# Fitting a nanobody to a helix-and-loop site on YbbN

The site on co-chaperone YbbN from Micrococcales posed a problem of mixed chemistry. Hydrophobic side chains lay among charged ones and exposed backbone, so a binder had to cover the greasy parts without stranding polar groups away from water or a partner. All structures and outcomes here were computed, and statements about binding describe the predicted quality of an interface, with no experiment behind them.

Target sequence, possibly a single domain: MEELLKVAAANGVTGSIGDAPAEGEDAEPAPLPPLHQAAVDAIEAGDYAGAIAAYKQALLEQPADADAKAGLAQVELMARLDKLSAAEAESLRDLAAKEPDNVQAQLTVADLDVSGGHIDDAFKRIITFIGRNFGPERETARVRLLELFEVVGTQDERVAKARQGLARVLF

Starting nanobody (VHH): QVQLVESGGGLVQAGGSLRLSCAASGFTVSSVNMAWYRQAPGKEREWVAAIRSDESETKYADSVKGRFTISRDNAKNTVYLQMNSLKPEDTAVYYCYVFVDEAYWGQGTQVTVSA

The predicted pose of the binder on its target:
């Protein structure tokens, strides 16, 4: 949980933290749009469903809203992991090891790896699954990988490397 | 190191049959999932059939179910695609595919089905 929040904050809607402590009025953060503020407030209240709804509405109104897209991906990851106990997470790691072709097990372990800061391991896991599996489950894995790119940040070198790996398995 | 060599393509009349072969080297075909893809003129490459490493499961695209059969001969390190009841829309270049440490593709073999 704490590692996931650190990753989300580092790759959050406003960009680099190093840009935040500027001085003077020109450095003052702009007020968030109302739906973005509603999502942030919901996250702080632990209401992930409310945050998701707010970001989805923002994207409905402005489909090119990059900050809402990144925010949605981050909150959806938080919501997925919030549903898991520590025992369930251990069971899914064991299942993923036993069943390399189980898409849900692989994607949940990838979510856990991202939240723990093991970004390259998460991406490699999903790309390996995509390369070895076919049919509808391949698309499921591709979609989750693109969502995790948004969580990590599209400017991150690890995302750039993984995009190249993905392209090689997709043609 | 890893190589895939397709063969068995050709010209065939509608309703006919062909058997494609994919001879593999640099890995053991029984240790990885393998697949056939095809690309018709002007279209994107599409998945056709797959065989899992343990032979417990084969999968097919809806357009070929009941007509195509993927199989493997471990002694020859070769994967096959038996294509029956061929239709003109099956006309394409057929590719063998594997992911070992990365994706590998064969050079492709042309299948042409005339009306």
């Amino acid at each position: 949980m704490e590692e996931l929040l650190k990753v989300a904050a580092a790759n959050g809607v406003t960009g680099s933290i190093g840009d935040a402590p500027a001085e003077g009025e020109d450095a003052e953060p702009a007020p968030l749009p109302p739906l973005h503020q509603a999502a942030v407030d919901a996250i702080e209240a632990g209401d992930y469903a409310g945050a998701i709804a707010a970001y989805k509405q923002a994207l409905l109104e402005q489909p090119a809203d990059a900050d809402a897209k990144a925010g949605l991906a981050q909150v959806e990851l938080m919501a997925r992991l919030d549903k898991l106990s520590a025992a369930e997470a251990e069971s899914l790691r064991d299942l993923a090891a036993k069943e390399p072709d189980n898409v849900q097990a692989q994607l949940t372990v990838a979510d856990l790896d991202v939240s723990g800061g093991h970004i390259d391991d998460a991406f490699k896991r999903i790309i390996t699954f995509i390369g070895r599996n076919f049919g509808p489950e391949r698309e499921t894995a591709r979609v989750r990988l693109l969502e995790l790119f948004e969580v990590v940040g599209t400017q991150d070198e690890r995302v750039a490397k993984a995009r190249q790996g993905l392209a090689r398995v997709l043609f | 190191q890893v190589q895939l060599v397709e063969s068995g393509g050709g010209l065939v009349q509608a309703g006919g049959s062909l058997r494609l072969s994919c001879a593999a080297s640099g890995f053991t075909v029984s240790s990885v999932n393998m697949a056939w893809y095809r690309q018709a003129p002007g279209k994107e490459r599409e998945w056709v059939a797959a065989i899992r490493s343990d032979e417990s499961e084969t999968k097919y695209a809806d357009s070929v179910k009941g007509r195509f059969t993927i199989s493997r001969d471990n002694a020859k390190n070769t994967v096959y695609l038996q294509m029956n009841s061929l239709k003109p829309e099956d006309t394409a270049v057929y590719y063998c595919y594997v992911f070992v440490d990365e994706a590998y593709w064969g050079q492709g073999t042309q299948v042409t089905v005339s009306a």

Residues are numbered sequentially along each chain, without an antibody numbering scheme.

In the starting model, binder A35, Y37, W47, A50 and Y97 surrounded target F134. In CDR3, F99 lay across target T128, G131, R132 and V169, while A103 also met V169. Framework R45 and W105 touched target F171. Salt bridges joined binder R52 to target D101 and binder E102 to target R168.

## A to I at position 50, R to Y at position 52, K to S at position 59

This CDR2 variant ranked worse than the starting design, which was kept. Binder A50 had touched target F134 and R52 had paired with target D101, while K59 had no regular partner. The variant could not be placed reliably. Crowding at position 50 was one possible cause, but the mutations were not tested separately.

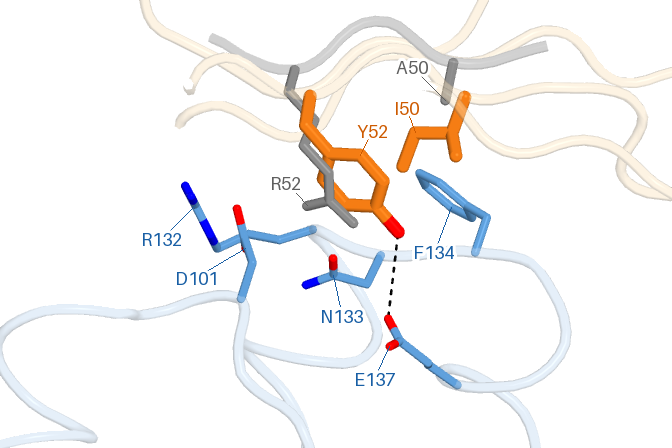
R to Y at position 52 and A to I at position 50 near target D101 and F134, with old side chains gray, new ones orange and target residues blue. Only one of the repeated predictions is pictured each time, with dashes for its possible hydrogen bonds; the description keeps to bonds found in a majority of the models.

## V to I at position 100

Isoleucine here left the ranking about level, and the starting design stayed. Binder V100, in CDR3, had hydrogen-bonded to target R132 through its backbone, whereas I100 only grazed target T128. The extra carbon apparently found little to cover.

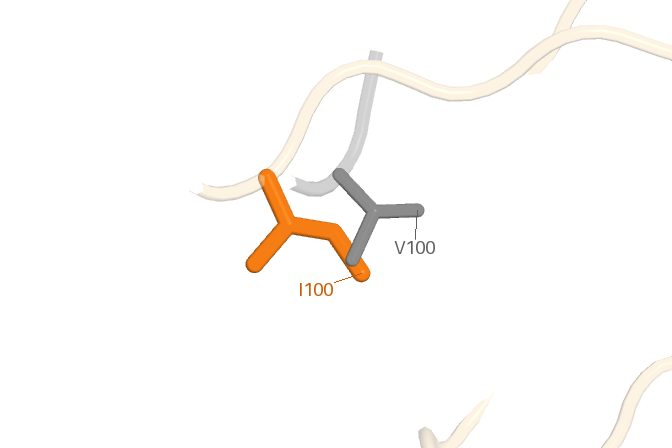
V to I at position 100, with no target residue near enough to draw.

## F to D at position 99, V to I at position 100

The pair underperformed the starting design in silico and was dropped. No dependable binding mode emerged. Since I100 alone had been neutral, D99 was the likely cause: it replaced a ring spanning the target's helical surface with a short carboxylate that is costly to bury.

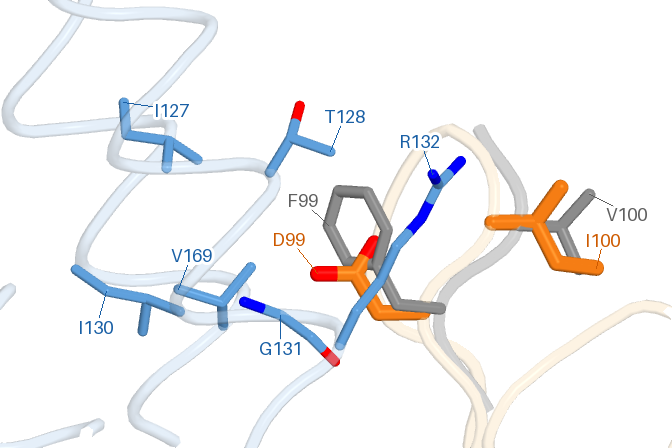
F to D at position 99 and V to I at position 100, overlaid on the earlier pose near target T128, G131, R132 and V169.

## A to V at position 103

This mutation was expected to enhance affinity, and the variant became the best design so far. Both side chains rested against target V169, so the CDR3 position kept its partner. Valine's additional methyl groups probably made that hydrophobic contact fuller.

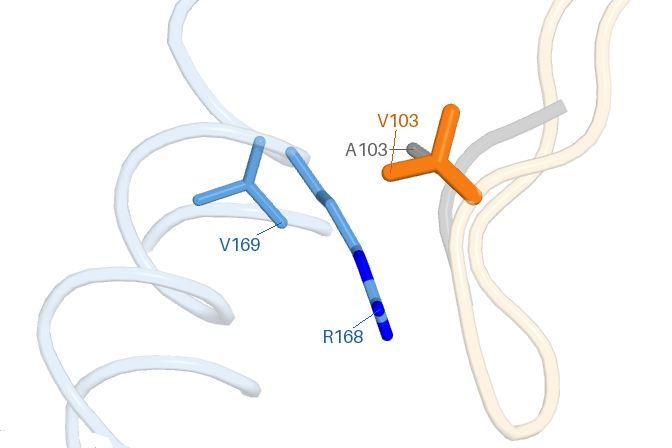
A to V at position 103 beside target R168 and V169.

## N to V at position 33, V to D at position 100

Against the V103 design, this variant ranked worse and was set aside. Binder N33, in CDR1, had hydrogen-bonded to target D101 and the backbone of target R132, which a valine side chain cannot do. Binder V100 had used only its backbone, making N33 the more plausible loss. However, the new complex was uncertain, and the added charge could also have mattered.

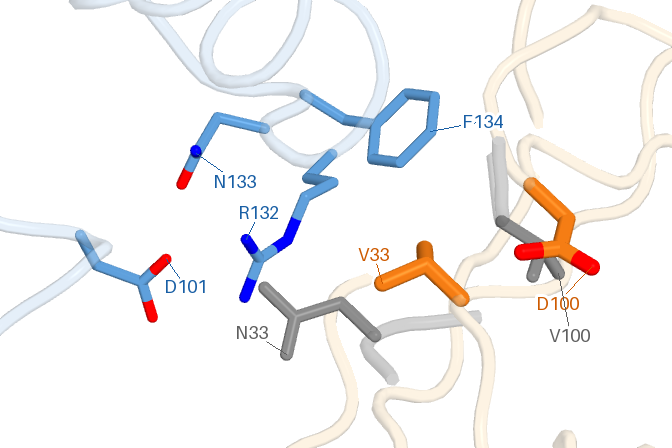
N to V at position 33 and V to D at position 100, with target D101, R132 and N133.

## Y to H at position 97, F to W at position 99, V to M at position 103

These CDR3 mutations ranked far worse and were discarded. Binder Y97 had hydrogen-bonded to the backbone of target G131 and touched target F134, while binder F99 and V103 shared target V169. Histidine may have been too short for that bond, or the larger residues may have fitted poorly. The prediction was too uncertain to tell.

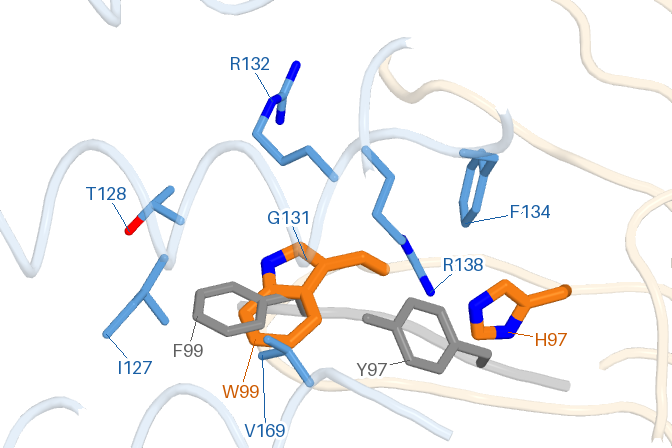
F to W at position 99 and Y to H at position 97, with target G131, R132, F134 and V169.

## A to R at position 35

This single mutation was expected to reduce affinity sharply, so alanine stayed. Binder A35 had sat directly against target F134. The variant had no credible placement, probably because a long, charged side chain could not share the hydrophobic pocket with that ring.

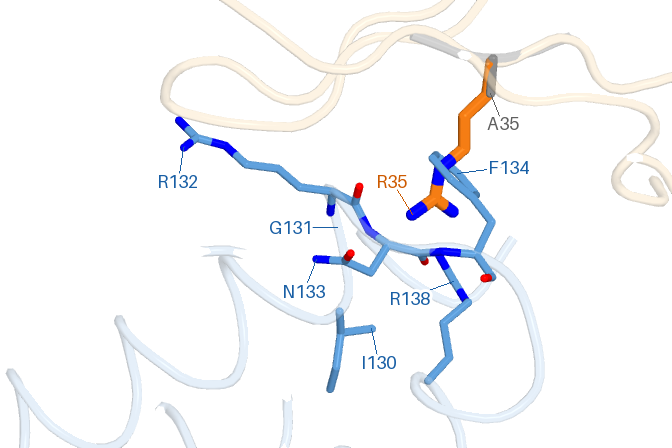
A to R at position 35, superimposed on the earlier pose near target G131, F134 and R138.

## F to G at position 99, V to Y at position 103

The variant underperformed heavily in silico and was not kept. Glycine removed the ring that had covered target T128, G131, R132 and V169, while tyrosine added bulk where valine had met V169. With no trustworthy complex to inspect, the simplest inference was that a ring at 103 could not replace one at 99.

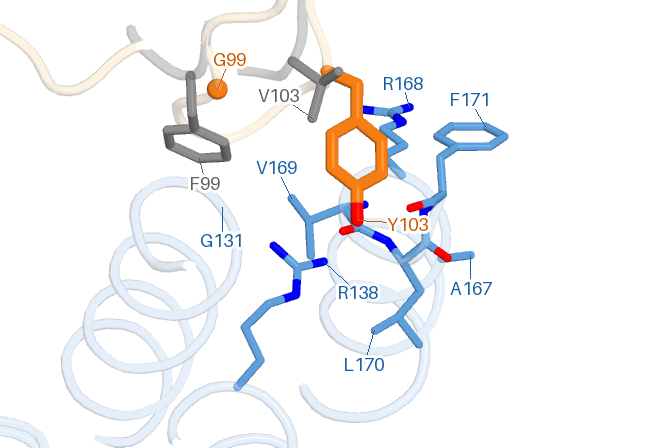
F to G at position 99 and V to Y at position 103, set on the earlier pose with target G131, R168, V169 and F171.

## F to Y at position 99, V to W at position 100, D to N at position 101

Together these outperformed the V103 design in silico, and all were carried forward. Binder Y99 retained phenylalanine's contacts and added a hydrogen bond to target K124. W100 preserved the backbone bond to target R132. Binder N101 bonded through its backbone to target K124, where the aspartate had made no lasting contact, and binder V32 now touched target R132. Adding polar contacts around a preserved ring may explain the gain, though no mutation was isolated.

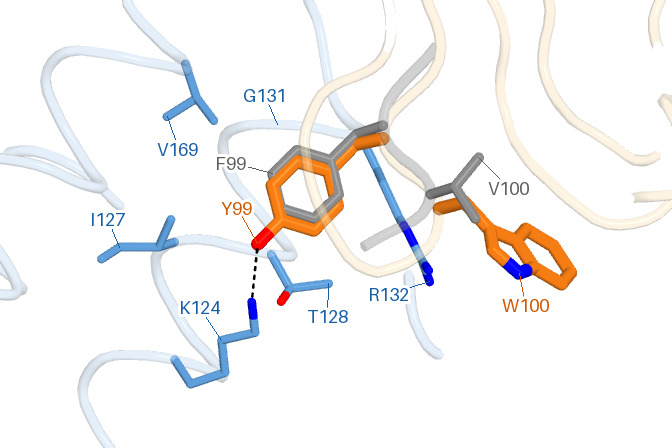
F to Y at position 99 and V to W at position 100, with target K124, T128, R132 and V169.

## Y to D at position 99, N to D at position 101, V to A at position 103

This combination ranked far worse than the new best design so far, which stood. It removed the ring at 99, restored a charge at 101 and shortened a side chain that had been touching target R168 and V169. Its placement was unresolved, but the result agreed with the earlier setback involving aspartate at 99.

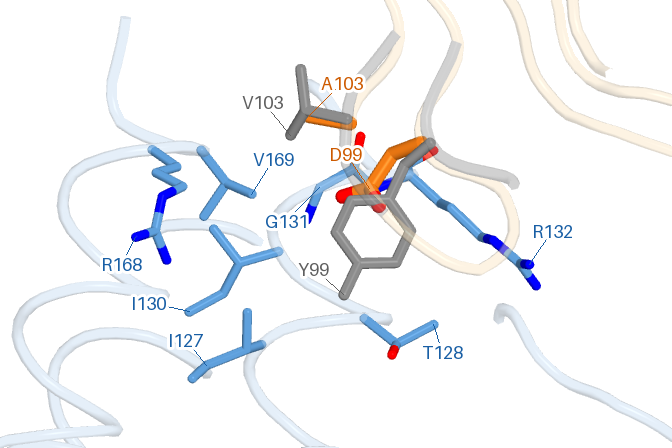
Y to D at position 99 and V to A at position 103, overlaid on the earlier pose near target T128, R132, R168 and V169.

## R to F at position 52, D to V at position 54

These CDR2 mutations ranked better and both joined the best design so far. Binder F52 gave up arginine's salt bridge but still lay against target D101 and also reached target F134. Position 54 had no consistent contact before or after, so fuller enclosure of F134 was the likelier explanation.

Elsewhere, binder W47 gained contact with target G135. Binder V32 left target R132, Y99 lost its backbone bond to that residue, and Y97 kept its hydrogen bond to target G131 but no longer pressed against it.

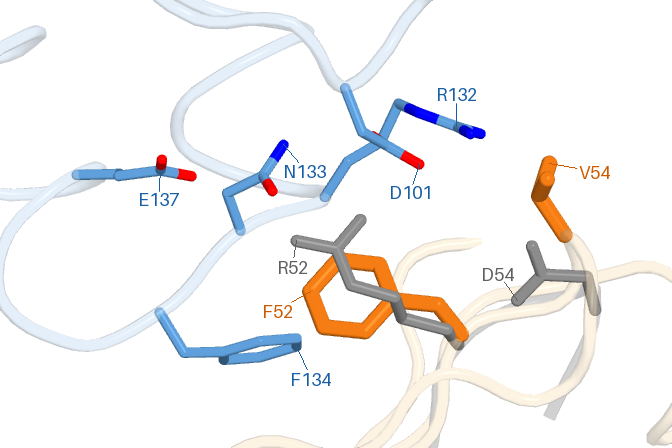
R to F at position 52 and D to V at position 54, with target D101, F134 and E137.

## Y to S at position 97

Serine was expected to reduce affinity greatly and was rejected. Binder Y97 had held its ring against target F134 while hydrogen-bonding to the backbone of target G131. The variant found no convincing fit, suggesting that a hydroxyl without tyrosine's ring and reach was insufficient.

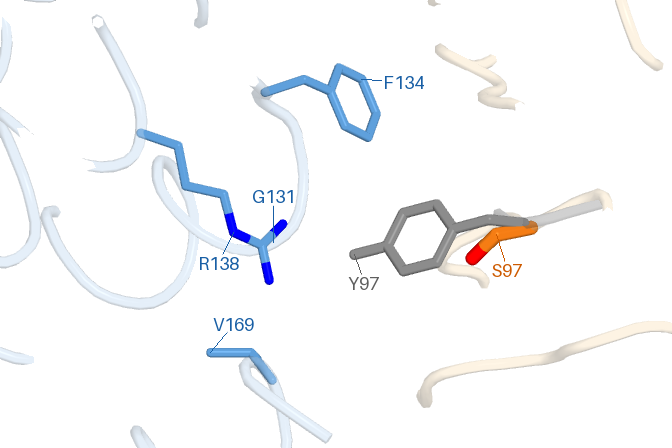
Y to S at position 97, placed on the earlier pose with target G131, F134 and R138.

## A to N at position 50, Y to L at position 97, Y to K at position 99

In silico, this variant underperformed by a wide margin and went no further. It put a polar amide where binder A50 had met target F134 and removed both CDR3 tyrosine rings near target G131. Any of these could have disrupted the interface, and no reliable structure distinguished them.

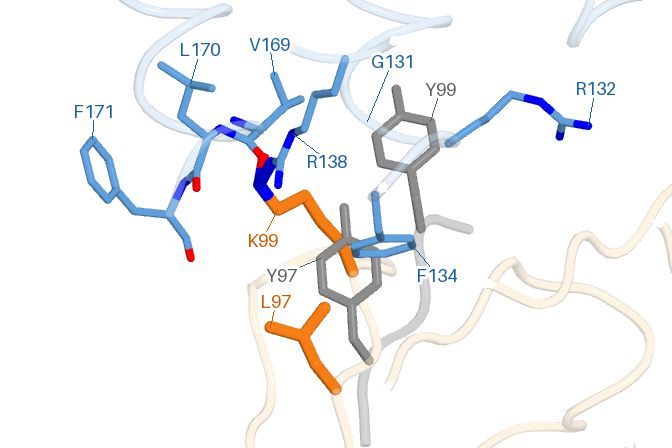
Y to K at position 99 and Y to L at position 97, with target G131, R132, F134 and V169.

## S to T at position 31, E to D at position 55, W to L at position 100

The variant ranked better and became the best design so far. None of these binder positions held a persistent target contact in either the preceding design or this one, so the contacts did not explain the gain.

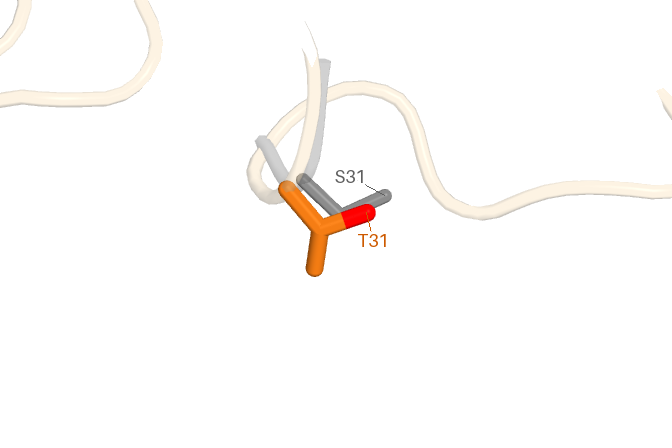
S to T at position 31, with no target residue close enough to show.

## F to N at position 52, Y to F at position 97, Y to G at position 99

These mutations were expected to reduce affinity substantially, and none was retained. They removed the binder ring beside target D101 and F134, the hydroxyl able to bond to target G131, and the ring covering target T128, G131 and V169. The binding mode became uncertain, and the contribution of each loss remained unknown.

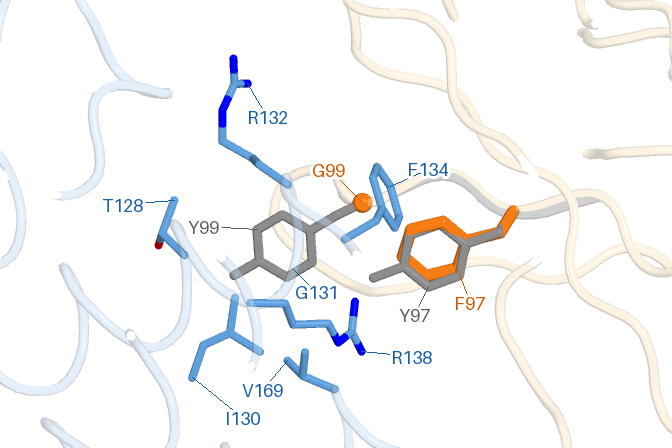
Y to F at position 97 and Y to G at position 99, superimposed on the earlier pose with target T128, G131, F134 and V169.

## The resulting design

The overall best was the variant that introduced T31, D55 and L100, and it also carried F52, V54, Y99, N101 and V103. It ranked far better than the start and had a confidently predicted interface.

Final sequence: QVQLVESGGGLVQAGGSLRLSCAASGFTVSTVNMAWYRQAPGKEREWVAAIFSVDSETKYADSVKGRFTISRDNAKNTVYLQMNSLKPEDTAVYYCYVYLNEVYWGQGTQVTVSA

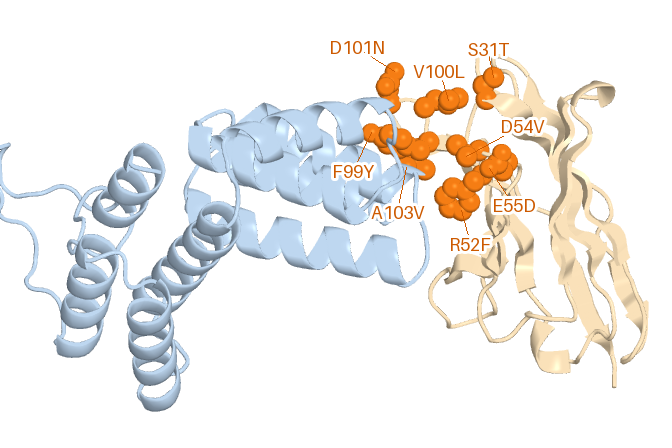
The final complex, with the target pale blue, the binder pale orange and side chains that differ from the start as orange spheres.

## What this target wants from a binder

The predictions favored a hydrophobic pocket around target F134, with small binder residues at 35 and 50 and aromatic ones at 37, 47, 52 and 97. Tyrosine suited position 97, where it also bonded to the backbone of target G131. Along the target's helices, the preferred designs had phenylalanine or tyrosine at binder position 99 and valine at 103 against target V169.

Polar contacts completed the final model: binder N33 with target D101 and R132, binder Y37 with target R138, and binder K59 with target E137. Binder position 100 accepted several hydrophobic side chains.

The clearest changes to avoid were arginine at 35 and serine at 97, each tested alone, followed by aspartate at 99. Combined mutations also argued, less directly, against glycine or lysine at 99, enlarging A50 or removing the amide of N33.